Redesigning a helical minibinder against a GIY-YIG nuclease family protein

The target is a GIY-YIG nuclease family protein from Cellulomonas rhizosphaerae, and the sequence shown may be a single domain of it. Families of this type typically cut DNA.

Target sequence: MPLCKYHGVSAWRGMSDELAAASAKPGDWLVTAEQALVMLPALKPMTLRVWTFRGRLTSAEQTPQGRALYWLSDIDALMRGDVPTKTPQTPRPGVVYYARMRDGLIKIGYTADLYTRIRALRIRQDAVLATEPGGRDLEILRHAQFGAIRHGKTEDFDAVDELLGHVAAVRDEYGPPVITPRRAISA

The binder is a minibinder of 63 residues.

Starting binder sequence: SYKAEIVAEAIDKARTFAQYKPNEKQIEKFLAMMKDMFLSNGFSEAEAQKNADDLRELIKKLQ

The predicted pose of the binder on its target:
Amino acid sequence: MPLCKYHGVSAWRGMSDELAAASAKPGDWLVTAEQALVMLPALKPMTLRVWTFRGRLTSAEQTPQGRALYWLSDIDALMRGDVPTKTPQTPRPGVVYYARMRDGLIKIGYTADLYTRIRALRIRQDAVLATEPGGRDLEILRHAQFGAIRHGKTEDFDAVDELLGHVAAVRDEYGPPVITPRRAISA
Amino acid sequence: SYKAEIVAEAIDKARTFAQYKPNEKQIEKFLAMMKDMFLSNGFSEAEAQKNADDLRELIKKLQ
């Protein structure tokens, strides 16, 4: 047990890990996903998978076998609706998407999970015309860029040549939209 | 001692765990994991089993 690990970290490591970290700071442990589910019965396995897939929960270390270890306090924080403080989040970059809606307008939106978004919008996958990597800042920029053809304060825009040309250029640059089920992404 | 601190941490985790109103299957999984934790921290088999039994009684009392 390295002394400097003990002095620097107040943590219990998981069952397969070194003893050194477990006792220096009461109340926080490094755990695998499986161990977290045992310790926190209200935590659903799918919730934990979604958090890790979307980068809301980030591993602090790994076991020698390569299994991710998380601070239990980070998991507790997310269960309370708070932001983890021990290991910074690594949010997956989302996409800005362009979708032809049933009323003929083009929706310009942001999502971290395009598959779930199009199902919530009740549109066909082929209605998604283009995507580009970006977050909410890019979405806001695009809404301002096409503000003159925006319908009120909605995310819907007239499908005029200027916008359709932009959509085609985005598609040319980034390729056809990739829409995969959540399970395929987590694999 | 470090063993006493490990027991204190285990008691703290068991108090939190009990608040979830776990069923018997969940309790036994938790205690098995805690026993493994004690063994990994230098407790003997007898000590680890005694600690797990004490935690069982604590969880039952807190429900």

The site on the target combines helix and loop. Its helices supply V9, W12, Q35, V38, M39, L72, D76, M79 and R80, and its loops supply H7, P26, G27, W29, L40, P41 and A42. Most of this surface is apolar, with W29, M39 and P41 prominent, but loop backbone is also open to hydrogen bonding, and D76 and R80 carry charge. The starting binder met the site with its first two helices. From helix 1, E9 and K13 reached the P26 to W29 loop, while F17 and Y20 covered the stretch from L40 to A42. From helix 2, K29, F30, M33, M34 and M37 lay over target W12, W29, Q35, V38 and M39.

All structures and binding outcomes below came from computation; none was measured in a laboratory. Each variant was compared with the template, meaning the best design up to that point.

1. The first variant combined E9D + M33F. Binder E9, on helix 1, packed against target P26 and W29 and hydrogen-bonded to W29. Binder M33, on helix 2, packed against target Q35, V38 and M39. Together the two substitutions were predicted to be advantageous, and the variant became the template. In the new model D9 kept only its packing on W29, while F33 touched W29, Q35 and M39, and binder Y20 added a contact with target M79. The aromatic ring at 33 may have suited the apolar patch, but the substitutions arrived together, so neither can be given the credit.

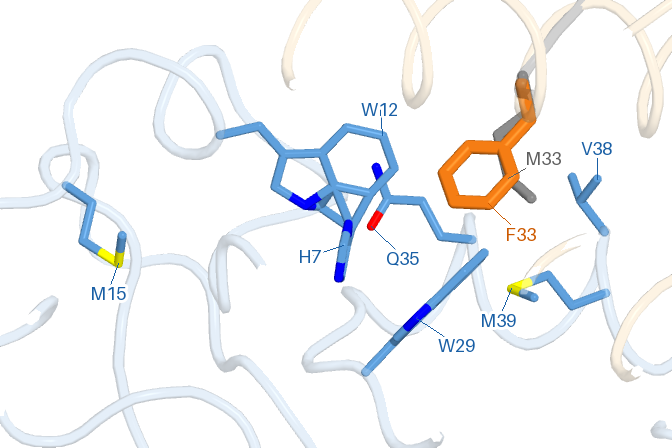
Close-up of M33F, with the old side chain gray, the new one orange and target residues, including W29, Q35 and M39, blue. Dashes in these pictures mark polar contacts in a single prediction; some don't hold up in repeat predictions, and the text doesn't count them.

2. The next variant carried F17H, in helix 1. F17 packed on target M39 and P41, an apolar side chain on an apolar patch. The histidine variant was superior by the score and became the new template. H17 kept both packing contacts and added a hydrogen bond to the backbone of target V38. Nearby, binder P22 now packed on P41, and binder Q26 hydrogen-bonded to the backbone of P41. A likely reason is that histidine is both aromatic and polar, so it could pack and hydrogen-bond at the same place.

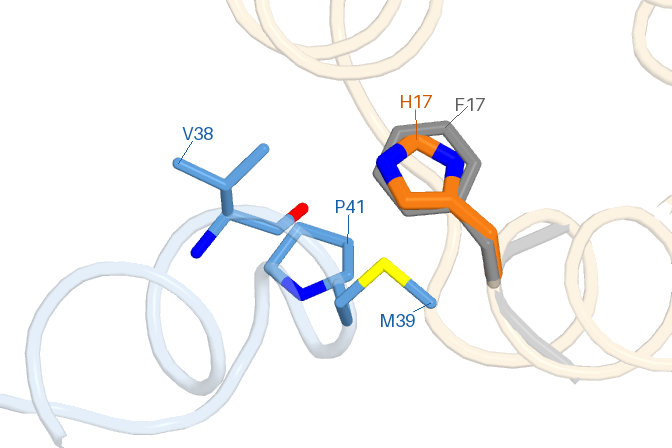
Close-up of F17H, with the old binder laid onto the new pose and target V38, M39 and P41 drawn.

3. F33M put methionine back at position 33, now alongside D9 and H17. In the template, F33 packed on target Q35, V38 and M39. The substitution was predicted to be harmless but no improvement, roughly level with the template, which stayed as it was. M33 touched the same three target residues. Binder K29 gained packing on V38, while H17 exchanged its packing on M39 for a hydrogen bond to that residue's backbone. Both side chains are sizeable and apolar, which probably explains why they were interchangeable here. The result also leaves open how much M33F had contributed to the first variant.

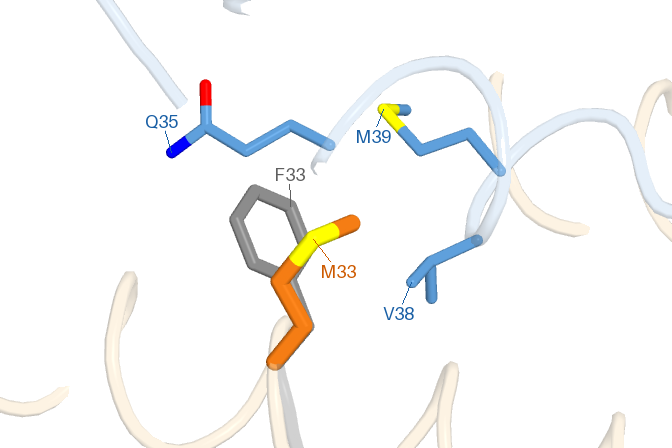
Close-up of F33M, with the old binder laid onto the new pose and target Q35, V38 and M39 drawn.

4. I11L exchanged one branched apolar side chain for another in helix 1. I11 packed on target M15, toward the edge of the interface. The variant was tolerated, scoring about the same as the template, and was not carried forward. L11 made only marginal contact with M15, while binder F33 picked up packing on target W29. Since the two side chains are equal in size and similarly apolar, a small effect is unsurprising.

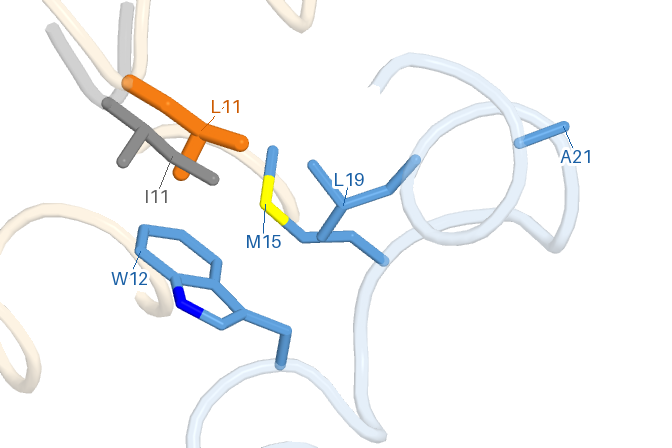
Close-up of I11L, with target W12, M15, L19 and A21 drawn.

5. K13M replaced a charged side chain in helix 1 with an apolar one of similar length. K13 hydrogen-bonded to the backbone of target G27 and packed on W29, M39 and L72. The substitution was predicted to be severely damaging, so the template stayed. M13 still packed on W29 and M39, but the hydrogen bond to G27 and the contact with L72 were gone, and the binder settled into a different pose. The probable reason is that methionine can replace lysine's packing but not its hydrogen bond.

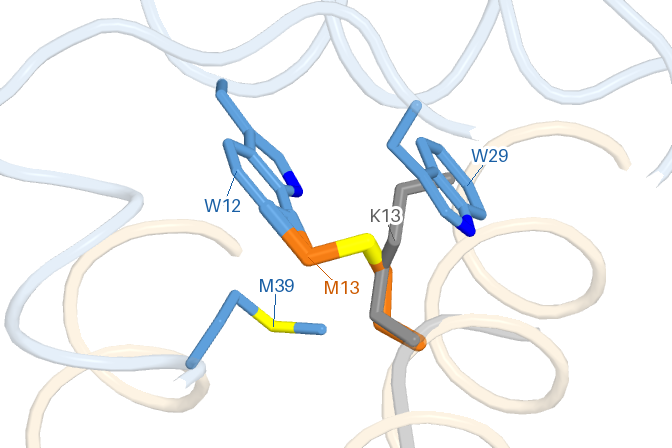
Close-up of K13M, with the old binder laid onto the new pose and target W12, W29 and M39 drawn.

6. This variant joined F38A + F43Y. F38, on helix 2, had no steady contact with the target, whereas F43, in the loop that follows, packed on target W12. The pair was inferior by a wide margin, and the template was kept. A38 remained without a target contact, and Y43 lost the one to W12. Losing that apolar contact may have contributed, but F38A could equally have disturbed the binder's own packing, and this variant cannot separate the two.

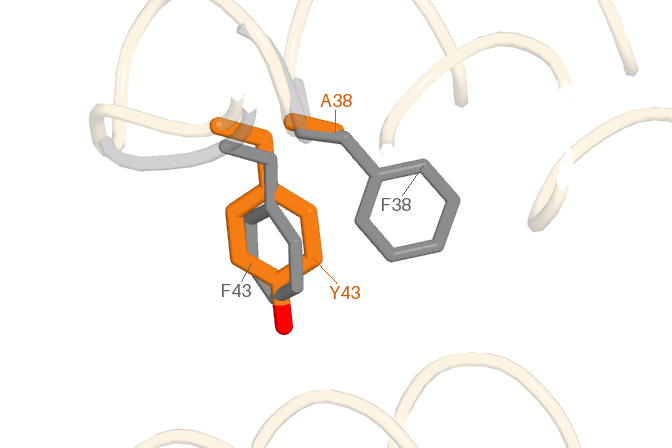
Close-up of F38A and F43Y, with the old binder laid onto the new pose; no target residue is close enough to be drawn.

7. F33Y returned to position 33, adding a hydroxyl group to the ring. The template's F33 packed on target Q35, V38 and M39. The tyrosine variant was predicted to be harmful, and the template did not change. Y33 packed on W29 and M39 but no longer on Q35 or V38, even though binder K29 now reached V38. The added polar group probably fitted poorly against a largely apolar surface.

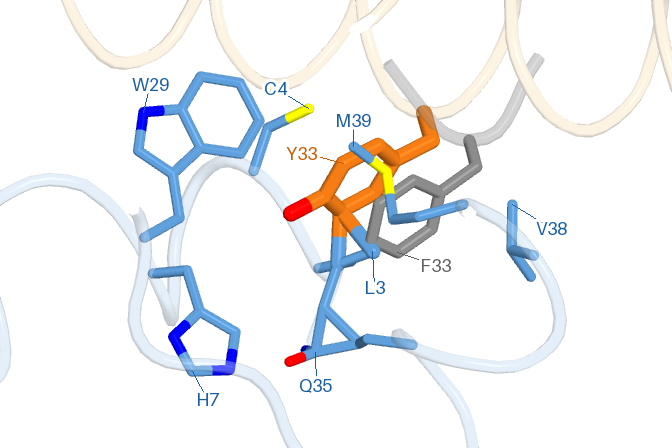
Close-up of F33Y, with target residues including W29, Q35, V38 and M39 drawn.

8. P22Y changed the loop between the first two binder helices. P22 packed on target P41. The variant was predicted to be strongly damaging and was set aside. The model could not place Y22 with any confidence, so its contacts cannot be read. One possibility is that a larger, more flexible side chain did not fit where the compact proline had been.

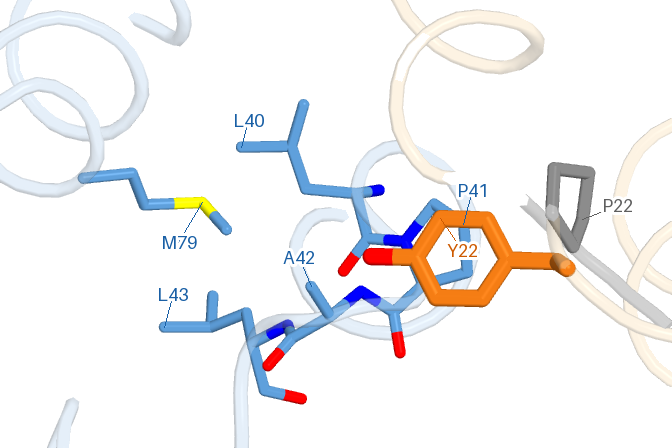
Close-up of P22Y, with the variant laid onto the earlier design's pose and target L40, P41, A42, L43 and M79 drawn.

9. F33Q put an uncharged polar side chain at position 33, where F33 packed on target Q35, V38 and M39. By the score it was far inferior, and the template stood. Q33 still reached Q35 and V38 but lost M39, and binder Q26 lost its hydrogen bond to the backbone of P41. H17 gained a hydrogen bond to the backbone of M39, which evidently did not compensate. Glutamine's polarity is the likely problem on this patch.

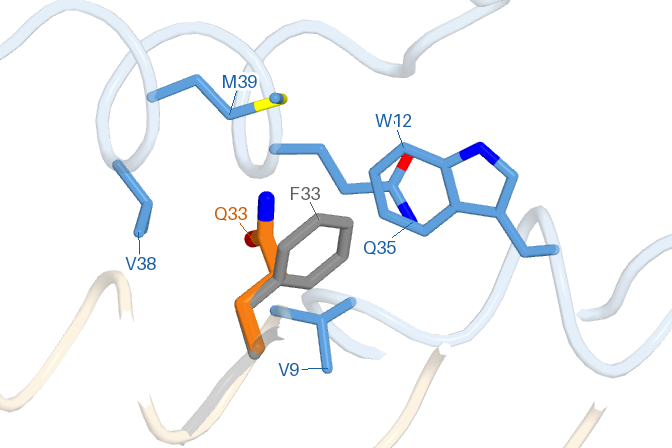
Close-up of F33Q, with the old binder laid onto the new pose and target V9, W12, Q35, V38 and M39 drawn.

10. F43N tested the loop position on its own, with F38 left intact. F43 packed on target W12. The substitution was predicted to be highly damaging, and the template was unchanged. N43 had no steady target contact, although F33 gained packing on W29. Asparagine is small and polar, so it probably could not replace the apolar contact with W12. The result shows that position 43 matters by itself, though not whether tyrosine there caused the earlier loss.

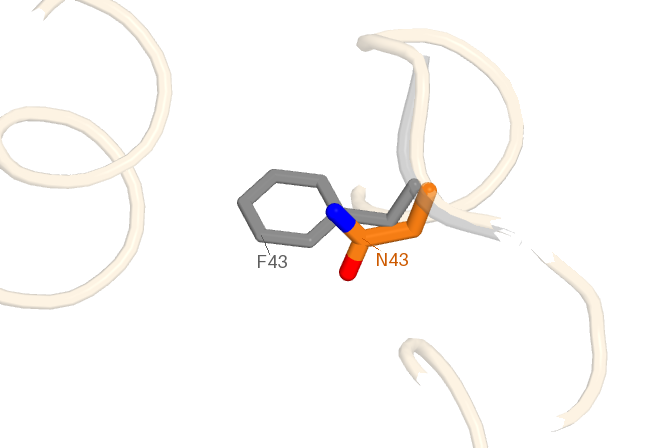
Close-up of F43N, with the old binder laid onto the new pose; no target residue is close enough to be drawn.

11. A10Y placed a large aromatic side chain on helix 1, where A10 only grazed target W29. The variant was neither helpful nor harmful by prediction, and the template remained. Y10 did pack on W29, F33 also gained contact with W29, and K29 gained contact with V38. The contacts alone do not explain why these additions brought no predicted benefit.

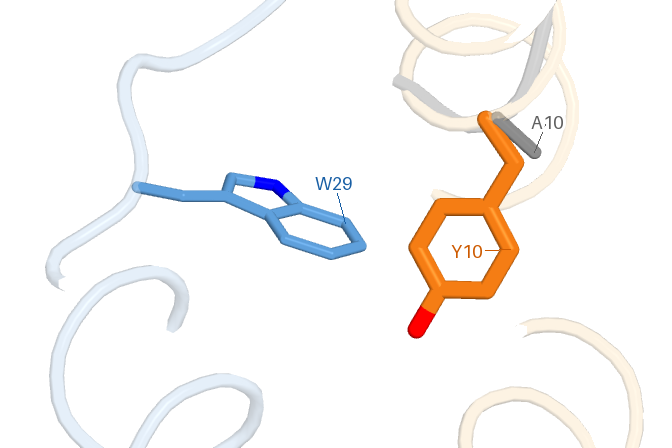
Close-up of A10Y, with the old binder laid onto the new pose and target W29 drawn.

12. F33W tried the largest aromatic side chain at position 33, again replacing a phenylalanine that packed on target Q35, V38 and M39. It was inferior by the score, and the template was retained. W33 kept Q35 and V38 but lost M39. Elsewhere, H17 exchanged packing on M39 for a hydrogen bond to its backbone, and Q26 lost its hydrogen bond to the backbone of P41. Tryptophan was probably too bulky for this spot.

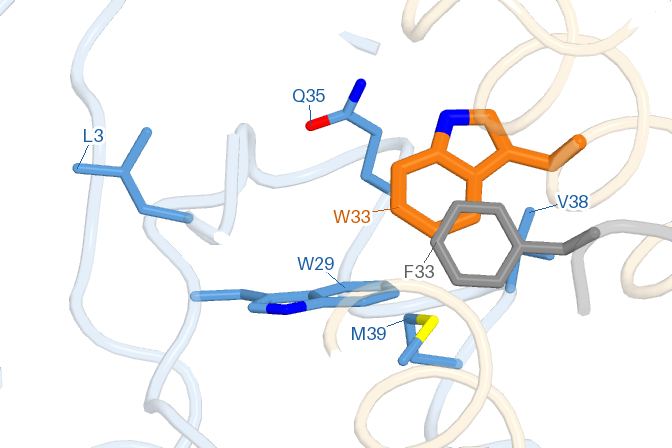
Close-up of F33W, with target L3, W29, Q35, V38 and M39 drawn.

13. K3L removed a positive charge near the start of helix 1, where K3 made only slight contact with target V9 and W12. The variant was predicted to be severely harmful and was not carried forward. L3 had no reliably modelled position, and the weak contacts of K3 do not account for so large a loss.

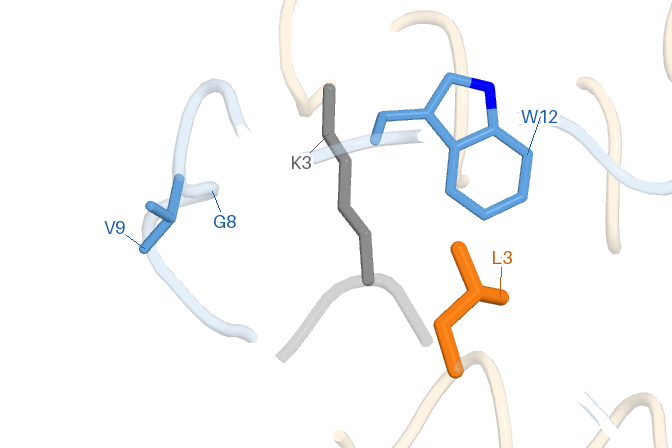
Close-up of K3L, with the variant laid onto the earlier design's pose and target G8, V9 and W12 drawn.

14. T16L introduced a larger, apolar side chain on helix 1. T16 lay at the margin of target L40 and D76. The substitution was predicted to be helpful, and this variant became the template. L16 packed on L40 and L72, while H17 exchanged its packing on M39 for a hydrogen bond to the backbone of M39. Leucine probably suited its two apolar leucine neighbors better than the smaller, polar threonine.

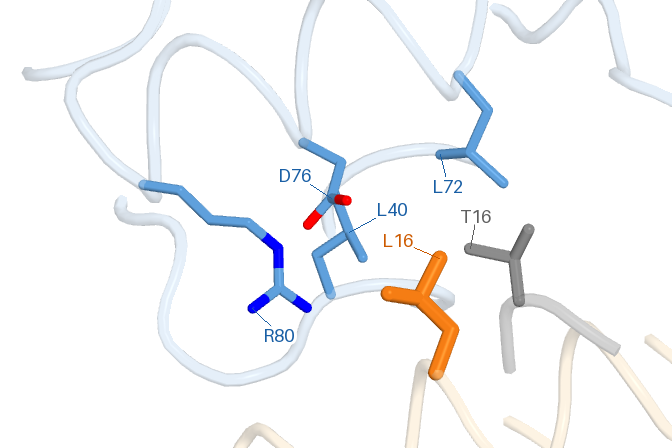
Close-up of T16L, with target L40, L72, D76 and R80 drawn.

15. L16D put a negative charge at the same position, where L16 packed on target L40 and L72. The variant was far inferior by the score, and the template held. D16 made no steady target contact. Binder Y20 lost its hydrogen bond to target D76, and P22 lost its packing on P41. A charged side chain was likely a poor partner for the two leucines.

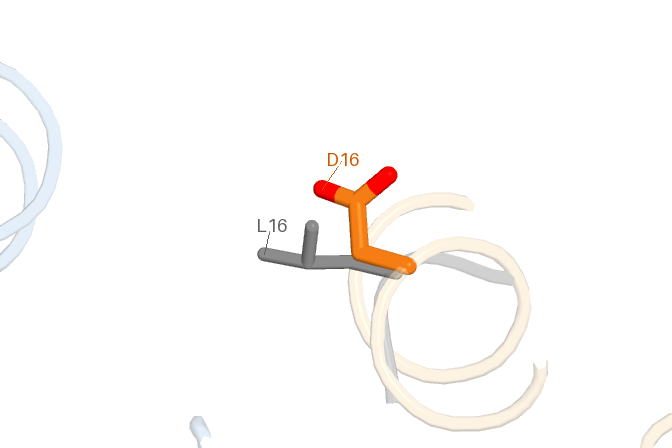
Close-up of L16D, with the old binder laid onto the new pose; no target residue is close enough to be drawn.

The best design overall was therefore the T16L variant, which also carried E9D, M33F and F17H. It was predicted to be far superior to the starting binder, with a confidently modelled interface.

Final binder sequence: SYKAEIVADAIDKARLHAQYKPNEKQIEKFLAFMKDMFLSNGFSEAEAQKNADDLRELIKKLQ

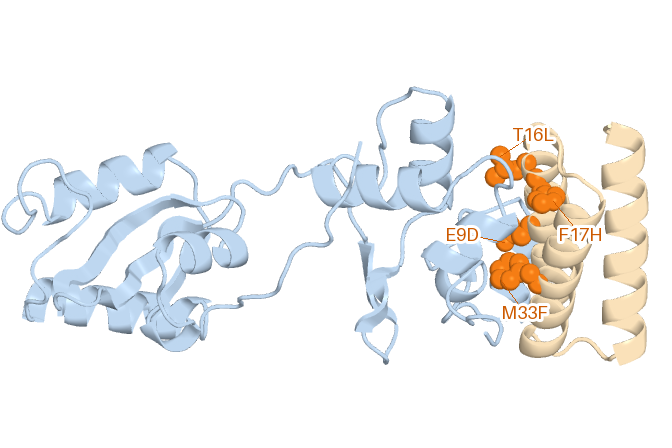
The whole final complex, with the target pale blue, the binder pale orange and the side chains that differ from the start shown as orange spheres.

What this target wants from a binder, as far as the predictions go, is an apolar surface with a few well-placed polar groups. On helix 1, position 13 favors lysine, which packs while hydrogen-bonding to the backbone of target G27. Position 16 favors leucine against L40 and L72; threonine was weaker and aspartate much worse. Position 17 favors histidine over phenylalanine, with hydrogen bonds to the backbone of V38 and M39 in the final model. Aspartate at position 9 contacts P26, G27 and W29 there, but its own contribution was never isolated.

On helix 2, position 33 favors phenylalanine or methionine. Tyrosine and tryptophan were worse, and glutamine worse still, so added polarity and excess bulk are both best avoided. In the loops, the predictions favor keeping P22 against P41 and an apolar aromatic at position 43, although F43 is not among the steady contacts of the final model. K3 is also best kept, for reasons the contacts do not show. Y20 touches L40, P41, A42, M79 and D76, but it was never varied, so its importance is only inferred. Finally, A10Y is a reminder that added contact need not bring a predicted gain.